Q: How does a nanobody grip a surface crowded with charged and polar side chains, where each group it buries gives up water and needs a new partner? The target is a Bacteroidota translation initiation factor, possibly just one domain of it.

Target sequence: MKKKKRITIYTDEPEYNQENEAQDLSPAEQNLFVCLDKKNRGGKVVTLVQRFVGSDEEIESLCKSLKQFCGVGGSVKDQEIIIQGDQRDKISTFLTKKKYPHKVR

Starting nanobody: EVQLVESGGGQVETGGSLRLSCQASGSTFSNLIFAWFRQRPGKEREFVATIDYSESFTTYGSSVKGRFTISRDNAKSTVYLQMNSLKPEDTAVYYCYAQGLGLRSWGQGTQVTVSS

Computed backbone of the complex, before any changes:
């Protein structure tokens, strides 16, 4: 029941491209986590987008799109997207439209 | 919070192999993604590899693709980096990194030295 996820590797099929390719996940293959962060920010908040798996170029591109959609500043640090203010609703709307599975807290 | 402790670093000759381990402690291992970063002498810290919480998806930096493999054992709360065909350029401090559920954590690093 809780193991509805498909195993992506079969024992009898060749694993092509795994050793020779940088793997770009499609949006549908991500499992993002969207939450607030107030720690050490003087009463201000940011919205974090966590659990992104991909290249630096891909995460920077997503960050740029989120900043543009939300109309605020933000950055990437250590594979984590940081968007100014509480933008959870806008970020969730954007991620849903672009087919990114995610949870919001 | 999650605490991360790396092990398995050391000296190895060019062409050799080494396996790093990252032991996580805390209650949330299976909901976190994990990554390895490294800092080569005189360089900024750089991305090496990431694995998602399901073990299904991995991503590698271009300089290590085909030589390094990230894996995780959720039952043991451990993340691994298998490093094959090592080069002097792989000499660095390697850091385990975790994020998710509003958390982020770094290990203290383990030194890997690849000699000619």
């Amino acid at each position: 029941m809780k193991k509805k996820k498909r195993i992506t590797i079969y024992t009898d099929e060749p694993e092509y491209n795994q050793e020779n390719e940088a793997q770009d996940l499609s949006p549908a293959e991500q499992n993002l986590f969207v939450c607030l962060d107030k720690k050490n920010r003087g009463g201000k908040v940011v919205t974090l987008v966590q659990r992104f798996v991909g290249s630096d170029e891909e995460i920077e591109s997503l960050c740029k799109s989120l900043k543009q959609f939300c109309g605020v500043g933000g950055s990437v640090k250590d594979q984590e997207i940081i968007i100014q203010g509480d933008q959870r609703d806008k970020i969730s709307t954007f991620l849903t439209k672009k087919k990114y599975p995610h949870k919001v807290r | 919070e999650v605490q991360l402790v790396e092990s398995g670093g050391g000296q190895v000759e060019t062409g050799g192999s080494l396996r790093l381990s990252c032991q996580a402690s805390g209650s949330t291992f299976s909901n976190l993604i994990f990554a390895w970063f490294r800092q080569r002498p005189g360089k900024e810290r750089e991305f090496v590899a990431t694995i998602d919480y399901s073990e299904s998806f991995t991503t590698y930096g271009s300089s290590v693709k085909g030589r390094f493999t990230i894996s995780r054992d959720n039952a043991k709360s451990t993340v691994y980096l298998q490093m094959n065909s090592l080069k002097p350029e792989d000499t660095a401090v390697y850091y385990c990194y975790a994020q998710g559920l509003g958390l982020r954590s770094w290990g203290q690093g383990t030194q890997v030295t690849v000699s000619s």

A: Shape and polarity both have to match. All structures here, and all verdicts on binding, are computed rather than measured. Numbering is sequential along each chain, not by an antibody scheme, and residues are the binder's unless marked as the target's.

Q: What does p.Thr50Asp/p.Thr58Lys do?

A: In CDR2, Thr50 rests against target Val53, and Thr58 grazes target Gln23. The pair is predicted to weaken binding greatly, leaving no reliable pose. A charge beside the nonpolar valine may be costly.

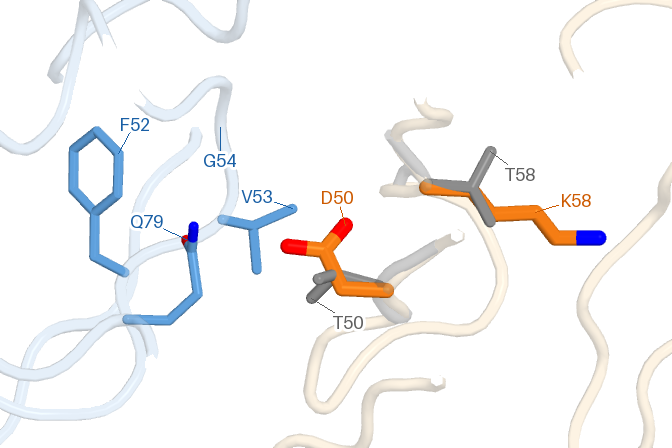
p.Thr50Asp/p.Thr58Lys overlaid on the earlier pose near target Val53 and Gly54, with old side chains gray, new ones orange and target residues blue. Each close-up shows one of several predicted models, with close polar atoms joined by dashes; the description keeps to bonds found in a majority of the models.

Q: And p.Leu101Met/p.Gly102Asn, in CDR3?

A: Both original backbones hydrogen-bond to target Gln50; Leu101 also bonds to target Arg105 and touches target Phe33. The variant is far inferior by the score, and its placement is uncertain. The loop may need glycine's compactness or flexibility.

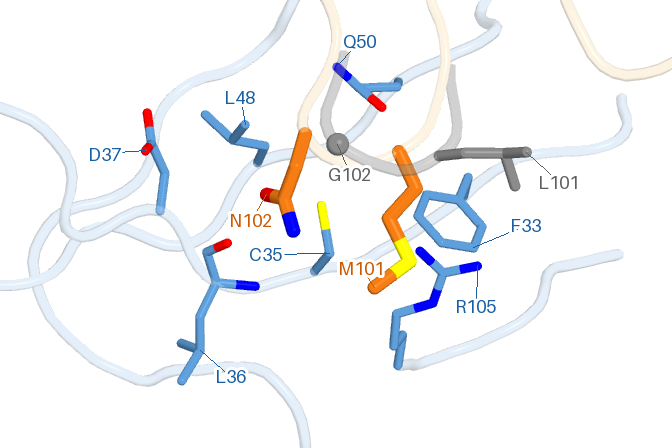
p.Leu101Met/p.Gly102Asn overlaid on the earlier pose near target Phe33, Gln50 and Arg105.

Q: What about p.Thr59His/p.Arg104Gln?

A: Thr59 in CDR2 meets target Gly54, while Arg104 in CDR3 forms salt bridges with target Asp37 and Glu80. The modelled interaction gets much weaker, with no dependable arrangement. Losing the charge pairing is a plausible cause, though not isolated.

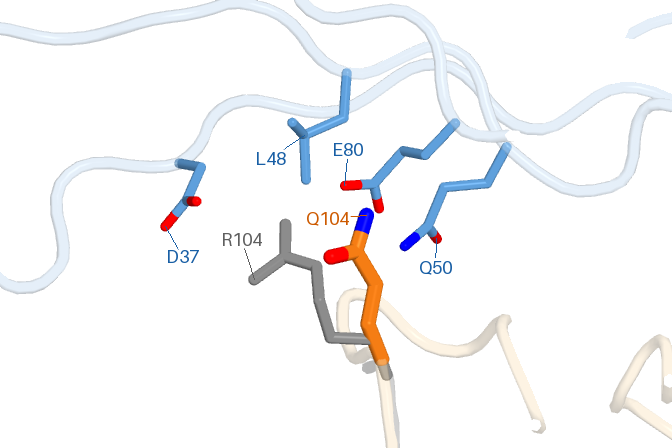
p.Arg104Gln overlaid on the earlier pose near target Asp37 and Glu80.

Q: How does p.Ala35Leu fare?

A: Ala35, in CDR1, makes no lasting target contact. The mutation is predicted to strengthen binding greatly and is carried forward. Leucine reaches target Gln79, probably filling empty space. Thr59 adds contact with target Val53, and Gly100's backbone bonds to target Gln50, although Tyr97 loses its hydrogen bond to target Asp78.

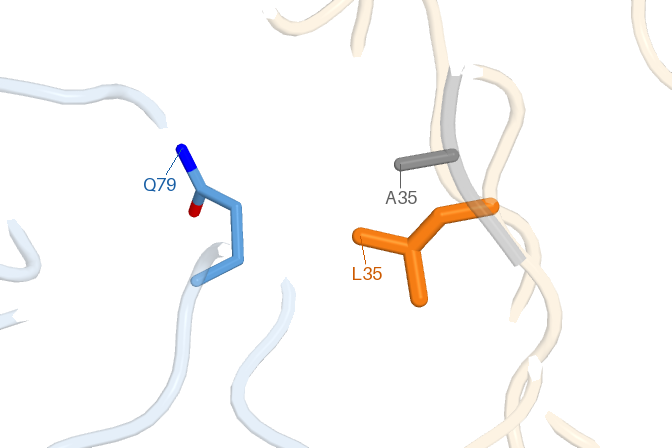
p.Ala35Leu beside target Gln79.

Q: With Leu35 in place, what of p.Asp52Glu/p.Ser56Gly?

A: In CDR2, Asp52 only brushes target Val53, and Ser56 has no steady partner. The change is computed to be highly unfavorable, and no convincing pose emerges. Such sparse contacts don't explain it.

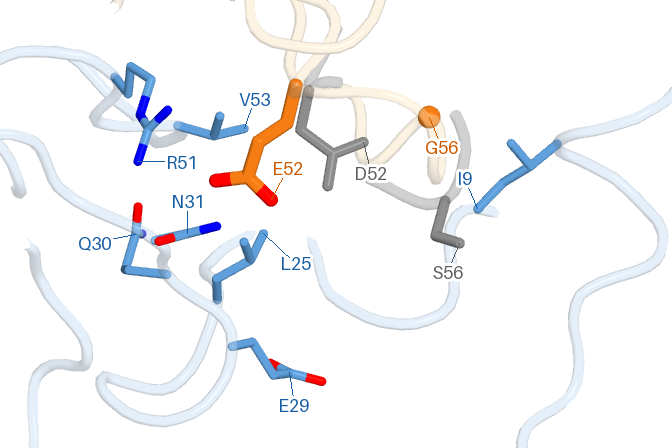
p.Asp52Glu/p.Ser56Gly overlaid on the earlier pose near target Leu25, Glu29 and Val53.

Q: And p.Asn31Ser/p.Ser56Asp?

A: Asn31 in CDR1 hydrogen-bonds through its backbone to target Arg51; Ser56 makes no stable contact. This is predicted to destabilize the complex severely. The nanobody sits differently, with neither new residue engaging the target. Both variants at position 56 fare badly, so serine may support the loop's shape.

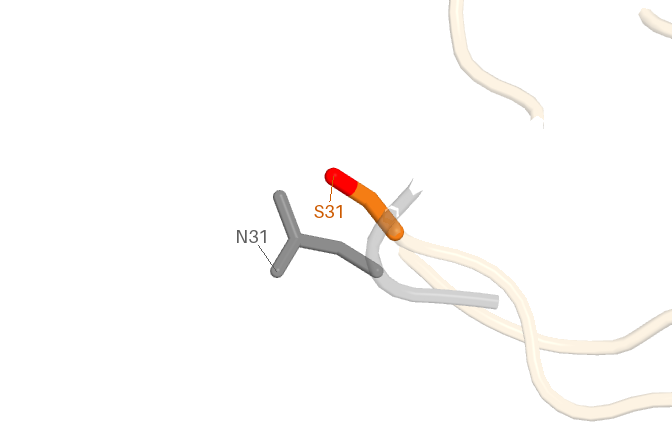
p.Asn31Ser with the old binder overlaid on the new pose, where no target residue is near enough to draw.

Q: What happens with p.Asn31Val/p.Leu35Val?

A: Asn31 has that backbone bond, and Leu35 leans on target Gln79. The modelled interaction gets weaker. Val31 keeps the bond, but Val35 hardly reaches the glutamine, suggesting it is too short.

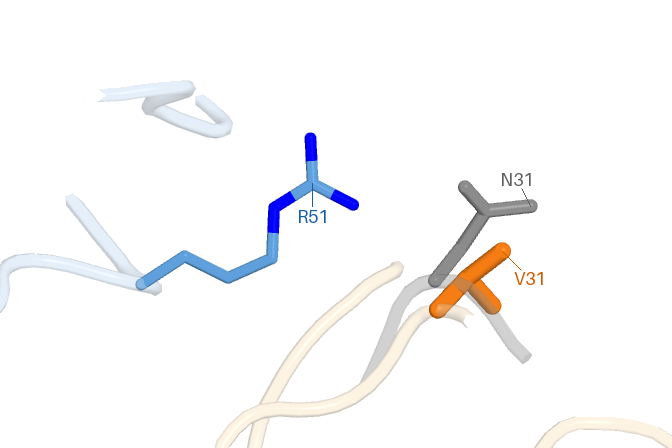
p.Asn31Val beside target Arg51.

Q: How about p.Tyr53Asp/p.Thr59Phe?

A: Tyr53 in CDR2 touches and hydrogen-bonds to target Asn31, and Thr59 lies against target Val53 and Gly54. The variant is superior by the score and becomes the best design so far. Asp53 keeps the hydrogen bond and adds a salt bridge to target Arg51, while Phe59 covers target Gln23, Gly54 and Ser55. Either could account for the gain. The pose shifts, bringing Tyr60 and Lys65 to target Gln23 but parting Arg45 from target Asp78 and Phe47 from target Gln79.

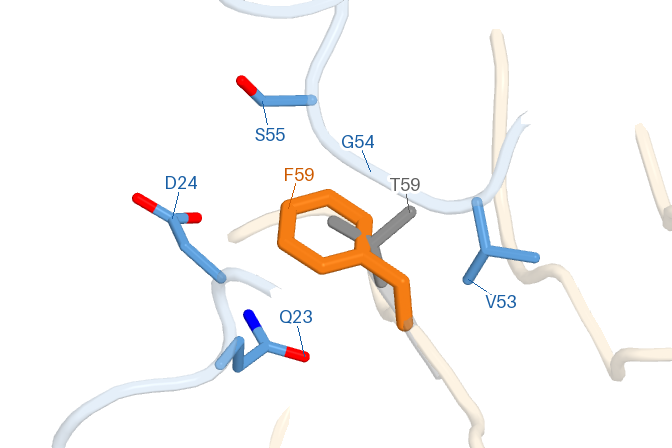
p.Thr59Phe beside target Gln23, Gly54 and Ser55.

Q: From there, what does p.Leu101His/p.Gly102Leu do?

A: Both original backbones bond to target Gln50, and Leu101 touches target Phe33. Binding is predicted to weaken sharply, with no trustworthy pose. Again, a side chain at position 102 may distort the loop, though position 101 changes too.

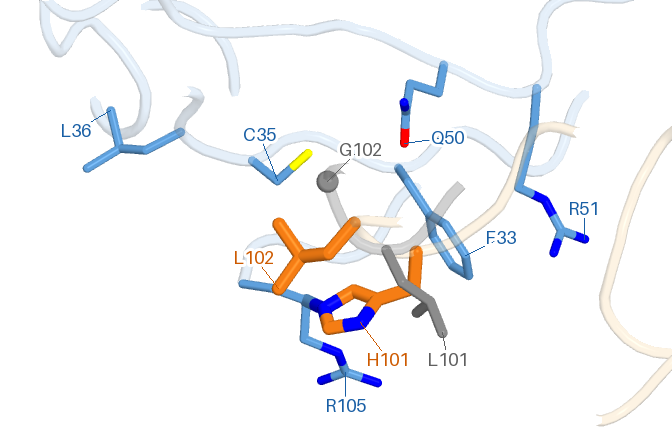
p.Leu101His/p.Gly102Leu near target Phe33, Gln50 and Arg105.

Q: And p.Phe57Lys/p.Tyr97Leu?

A: Phe57 in CDR2 contacts target Leu25 and Glu29; Tyr97 in CDR3 contacts target Asp78. The pair is predicted to stabilize the complex, and both mutations are kept. Lys57 retains both neighbors and hydrogen-bonds to the glutamate's backbone, so a long chain with a positive tip may suit this spot. Leu97 scarcely meets the aspartate, but framework Phe37 and Phe47 settle against target Gln79, perhaps given room. Asp53, Gln99 and Gly100 each lose a hydrogen bond.

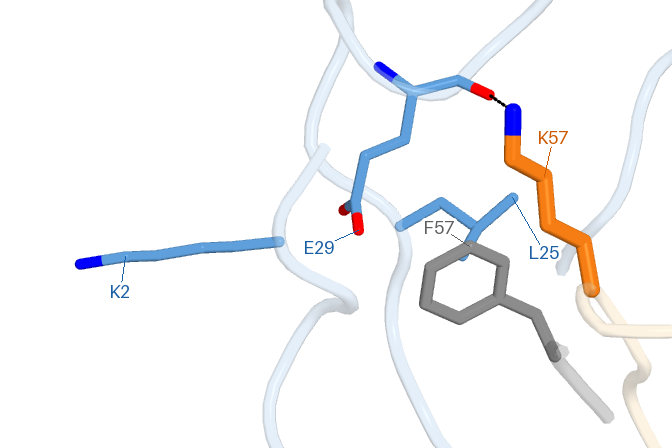
p.Phe57Lys beside target Leu25 and Glu29.

Q: What about p.Ile33Gln/p.Gln99Tyr?

A: Ile33 in CDR1 rests on target Arg51. Gln99 in CDR3 touches target Gln50 and bonds to the backbones of target Arg51 and Gln79. The result is computed to be unfavorable. Gln33 and Tyr99 find backbone bonds to target Phe52 and Asp78 respectively, but Gln99's original bonds vanish, as does Leu101's to target Gln50. The new bonds apparently don't compensate.

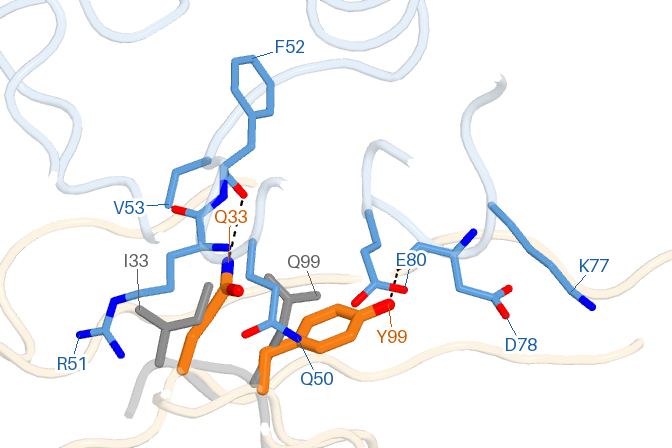
p.Ile33Gln/p.Gln99Tyr among target Gln50, Arg51, Phe52 and Asp78.

Q: How does p.Leu35Asn/p.Phe59Trp compare?

A: Leu35 sits against target Gln79, and Phe59 against target Gln23, Gly54 and Ser55. It is far inferior by the score. Trp59 spreads further, onto target Ala22 and Asp24, and bonds to target Gly54's backbone. However, Asn35 largely loses the glutamine, and Gln99 stops packing on target Gln50. Broader coverage at one spot seemingly cannot offset loosening elsewhere.

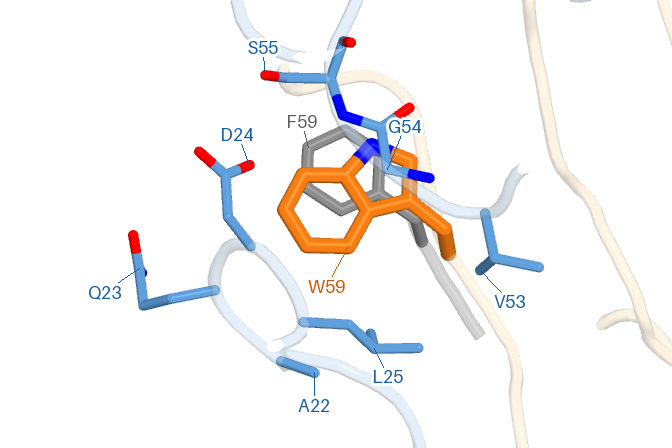
p.Phe59Trp beside target Ala22, Gln23, Asp24, Gly54 and Ser55.

Q: And p.Leu32Gln/p.Leu35Gln?

A: Leu32 in CDR1 skims target Arg51, while Leu35 presses on target Gln79. The mutations are predicted to weaken binding. Gln32 stays peripheral, Gln35 hydrogen-bonds to that glutamine, and Arg104 gains contacts, but Gln99 again loses its packing. Nonpolar bulk probably serves position 35 better than a hydrogen bond.

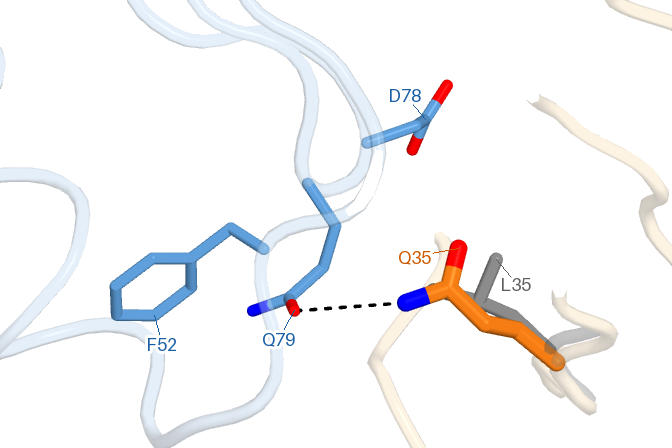
p.Leu35Gln near target Phe52, Asp78 and Gln79.

Q: What does p.Gln99His/p.Leu103Asn do?

A: Gln99 bonds to the target backbone at Arg51 and Gln79, and the backbone of Leu103, also in CDR3, bonds to target Gln50. The modelled interaction gets much weaker. Asn103 keeps its bond, whereas His99 loses both, so glutamine's flexible amide is the likelier loss.

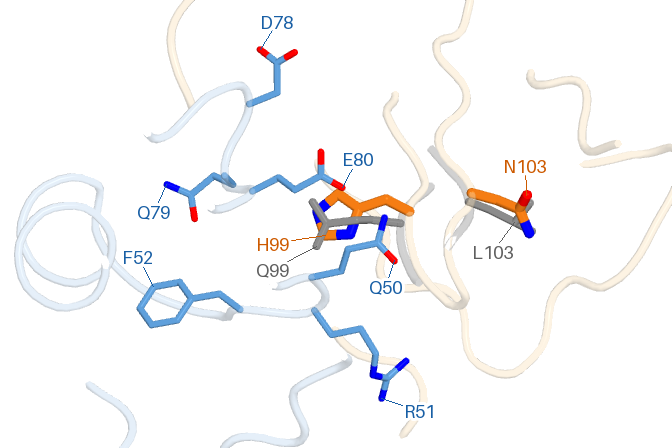
p.Gln99His/p.Leu103Asn near target Gln50, Arg51 and Gln79.

Q: And p.Leu103Gln alone?

A: Leu103 offers just its backbone bond to target Gln50. Predicted binding is essentially unchanged, and leucine stays. Glutamine makes the same bond, which requires no particular side chain.

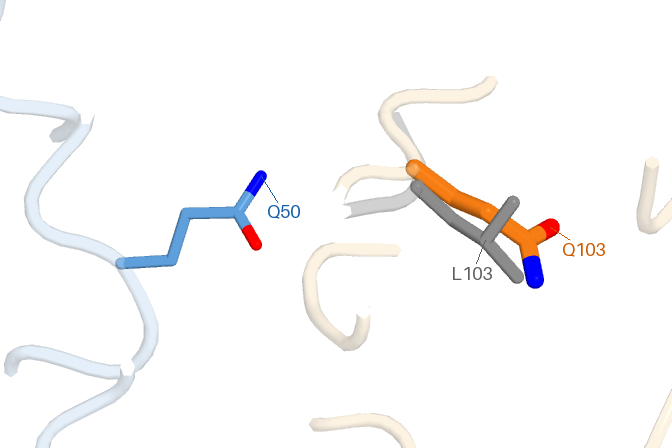
p.Leu103Gln beside target Gln50.

Q: What about p.Leu103Tyr?

A: Against the same leucine with its backbone bond, this is about level by the score and is not adopted. The bond persists and the ring adds no contact, suggesting it points away from the target.

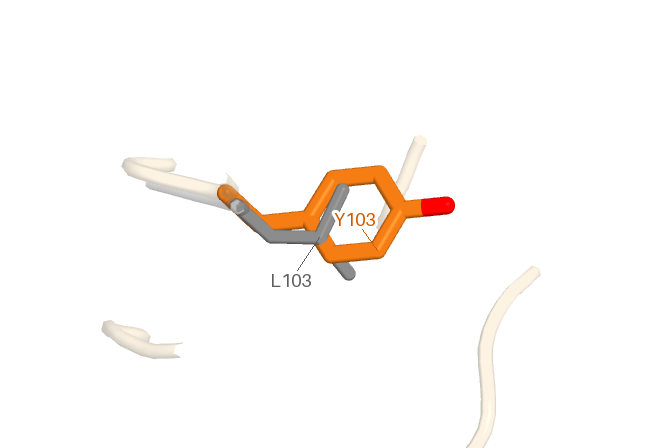
p.Leu103Tyr, with no target residue near enough to draw.

Q: How does p.Leu32Gln/p.Arg104Tyr fare?

A: Leu32 grazes target Arg51; Arg104 pairs with target Glu80, despite lying near the like-charged target Arg41. The variant is predicted to destabilize the complex greatly. Gln32 remains marginal, while Tyr104 touches target Asp78 and Glu80 and hydrogen-bonds to the former. Phe37 loses target Gln79. A neutral ring probably cannot replace the salt bridge.

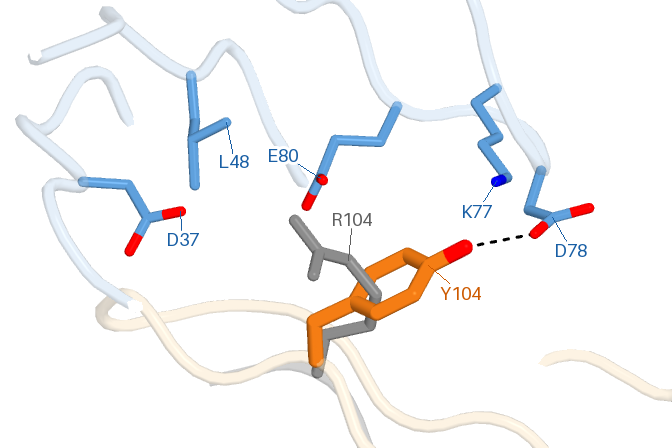
p.Arg104Tyr near target Asp37, Asp78 and Glu80.

Q: Which design is best overall?

A: It carries p.Ala35Leu/p.Tyr53Asp/p.Phe57Lys/p.Thr59Phe/p.Tyr97Leu. It is far superior to the start by the score, with a confidently predicted interface.

Final nanobody: EVQLVESGGGQVETGGSLRLSCQASGSTFSNLIFLWFRQRPGKEREFVATIDDSESKTFYGSSVKGRFTISRDNAKSTVYLQMNSLKPEDTAVYYCLAQGLGLRSWGQGTQVTVSS

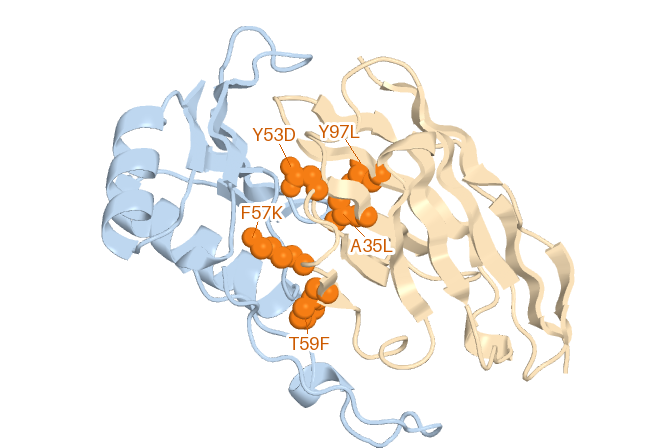
The final complex, with the target pale blue, the binder pale orange and side chains that differ from the start as orange spheres.

Q: So what does this target want from a binder?

A: The predictions favor leucine at 35, joining Phe37 and Phe47 around target Gln79. In CDR3 they favor Gln99 bonding to the target backbone, the backbone of residues 101 to 103 holding target Gln50, and a positive Arg104 facing target Glu80. Position 103 accepts quite different side chains. In CDR2 they favor Asp53 opposite target Arg51, Lys57 by target Glu29, and Phe59 over target Gly54, though each arrives with a second mutation.

On the same largely paired evidence, they discourage shorter or polar residues at 35, rings at 99, replacing Gly102 or Ser56, a charge at 50, and neutralizing 104. New contacts tend not to pay when established ones are lost.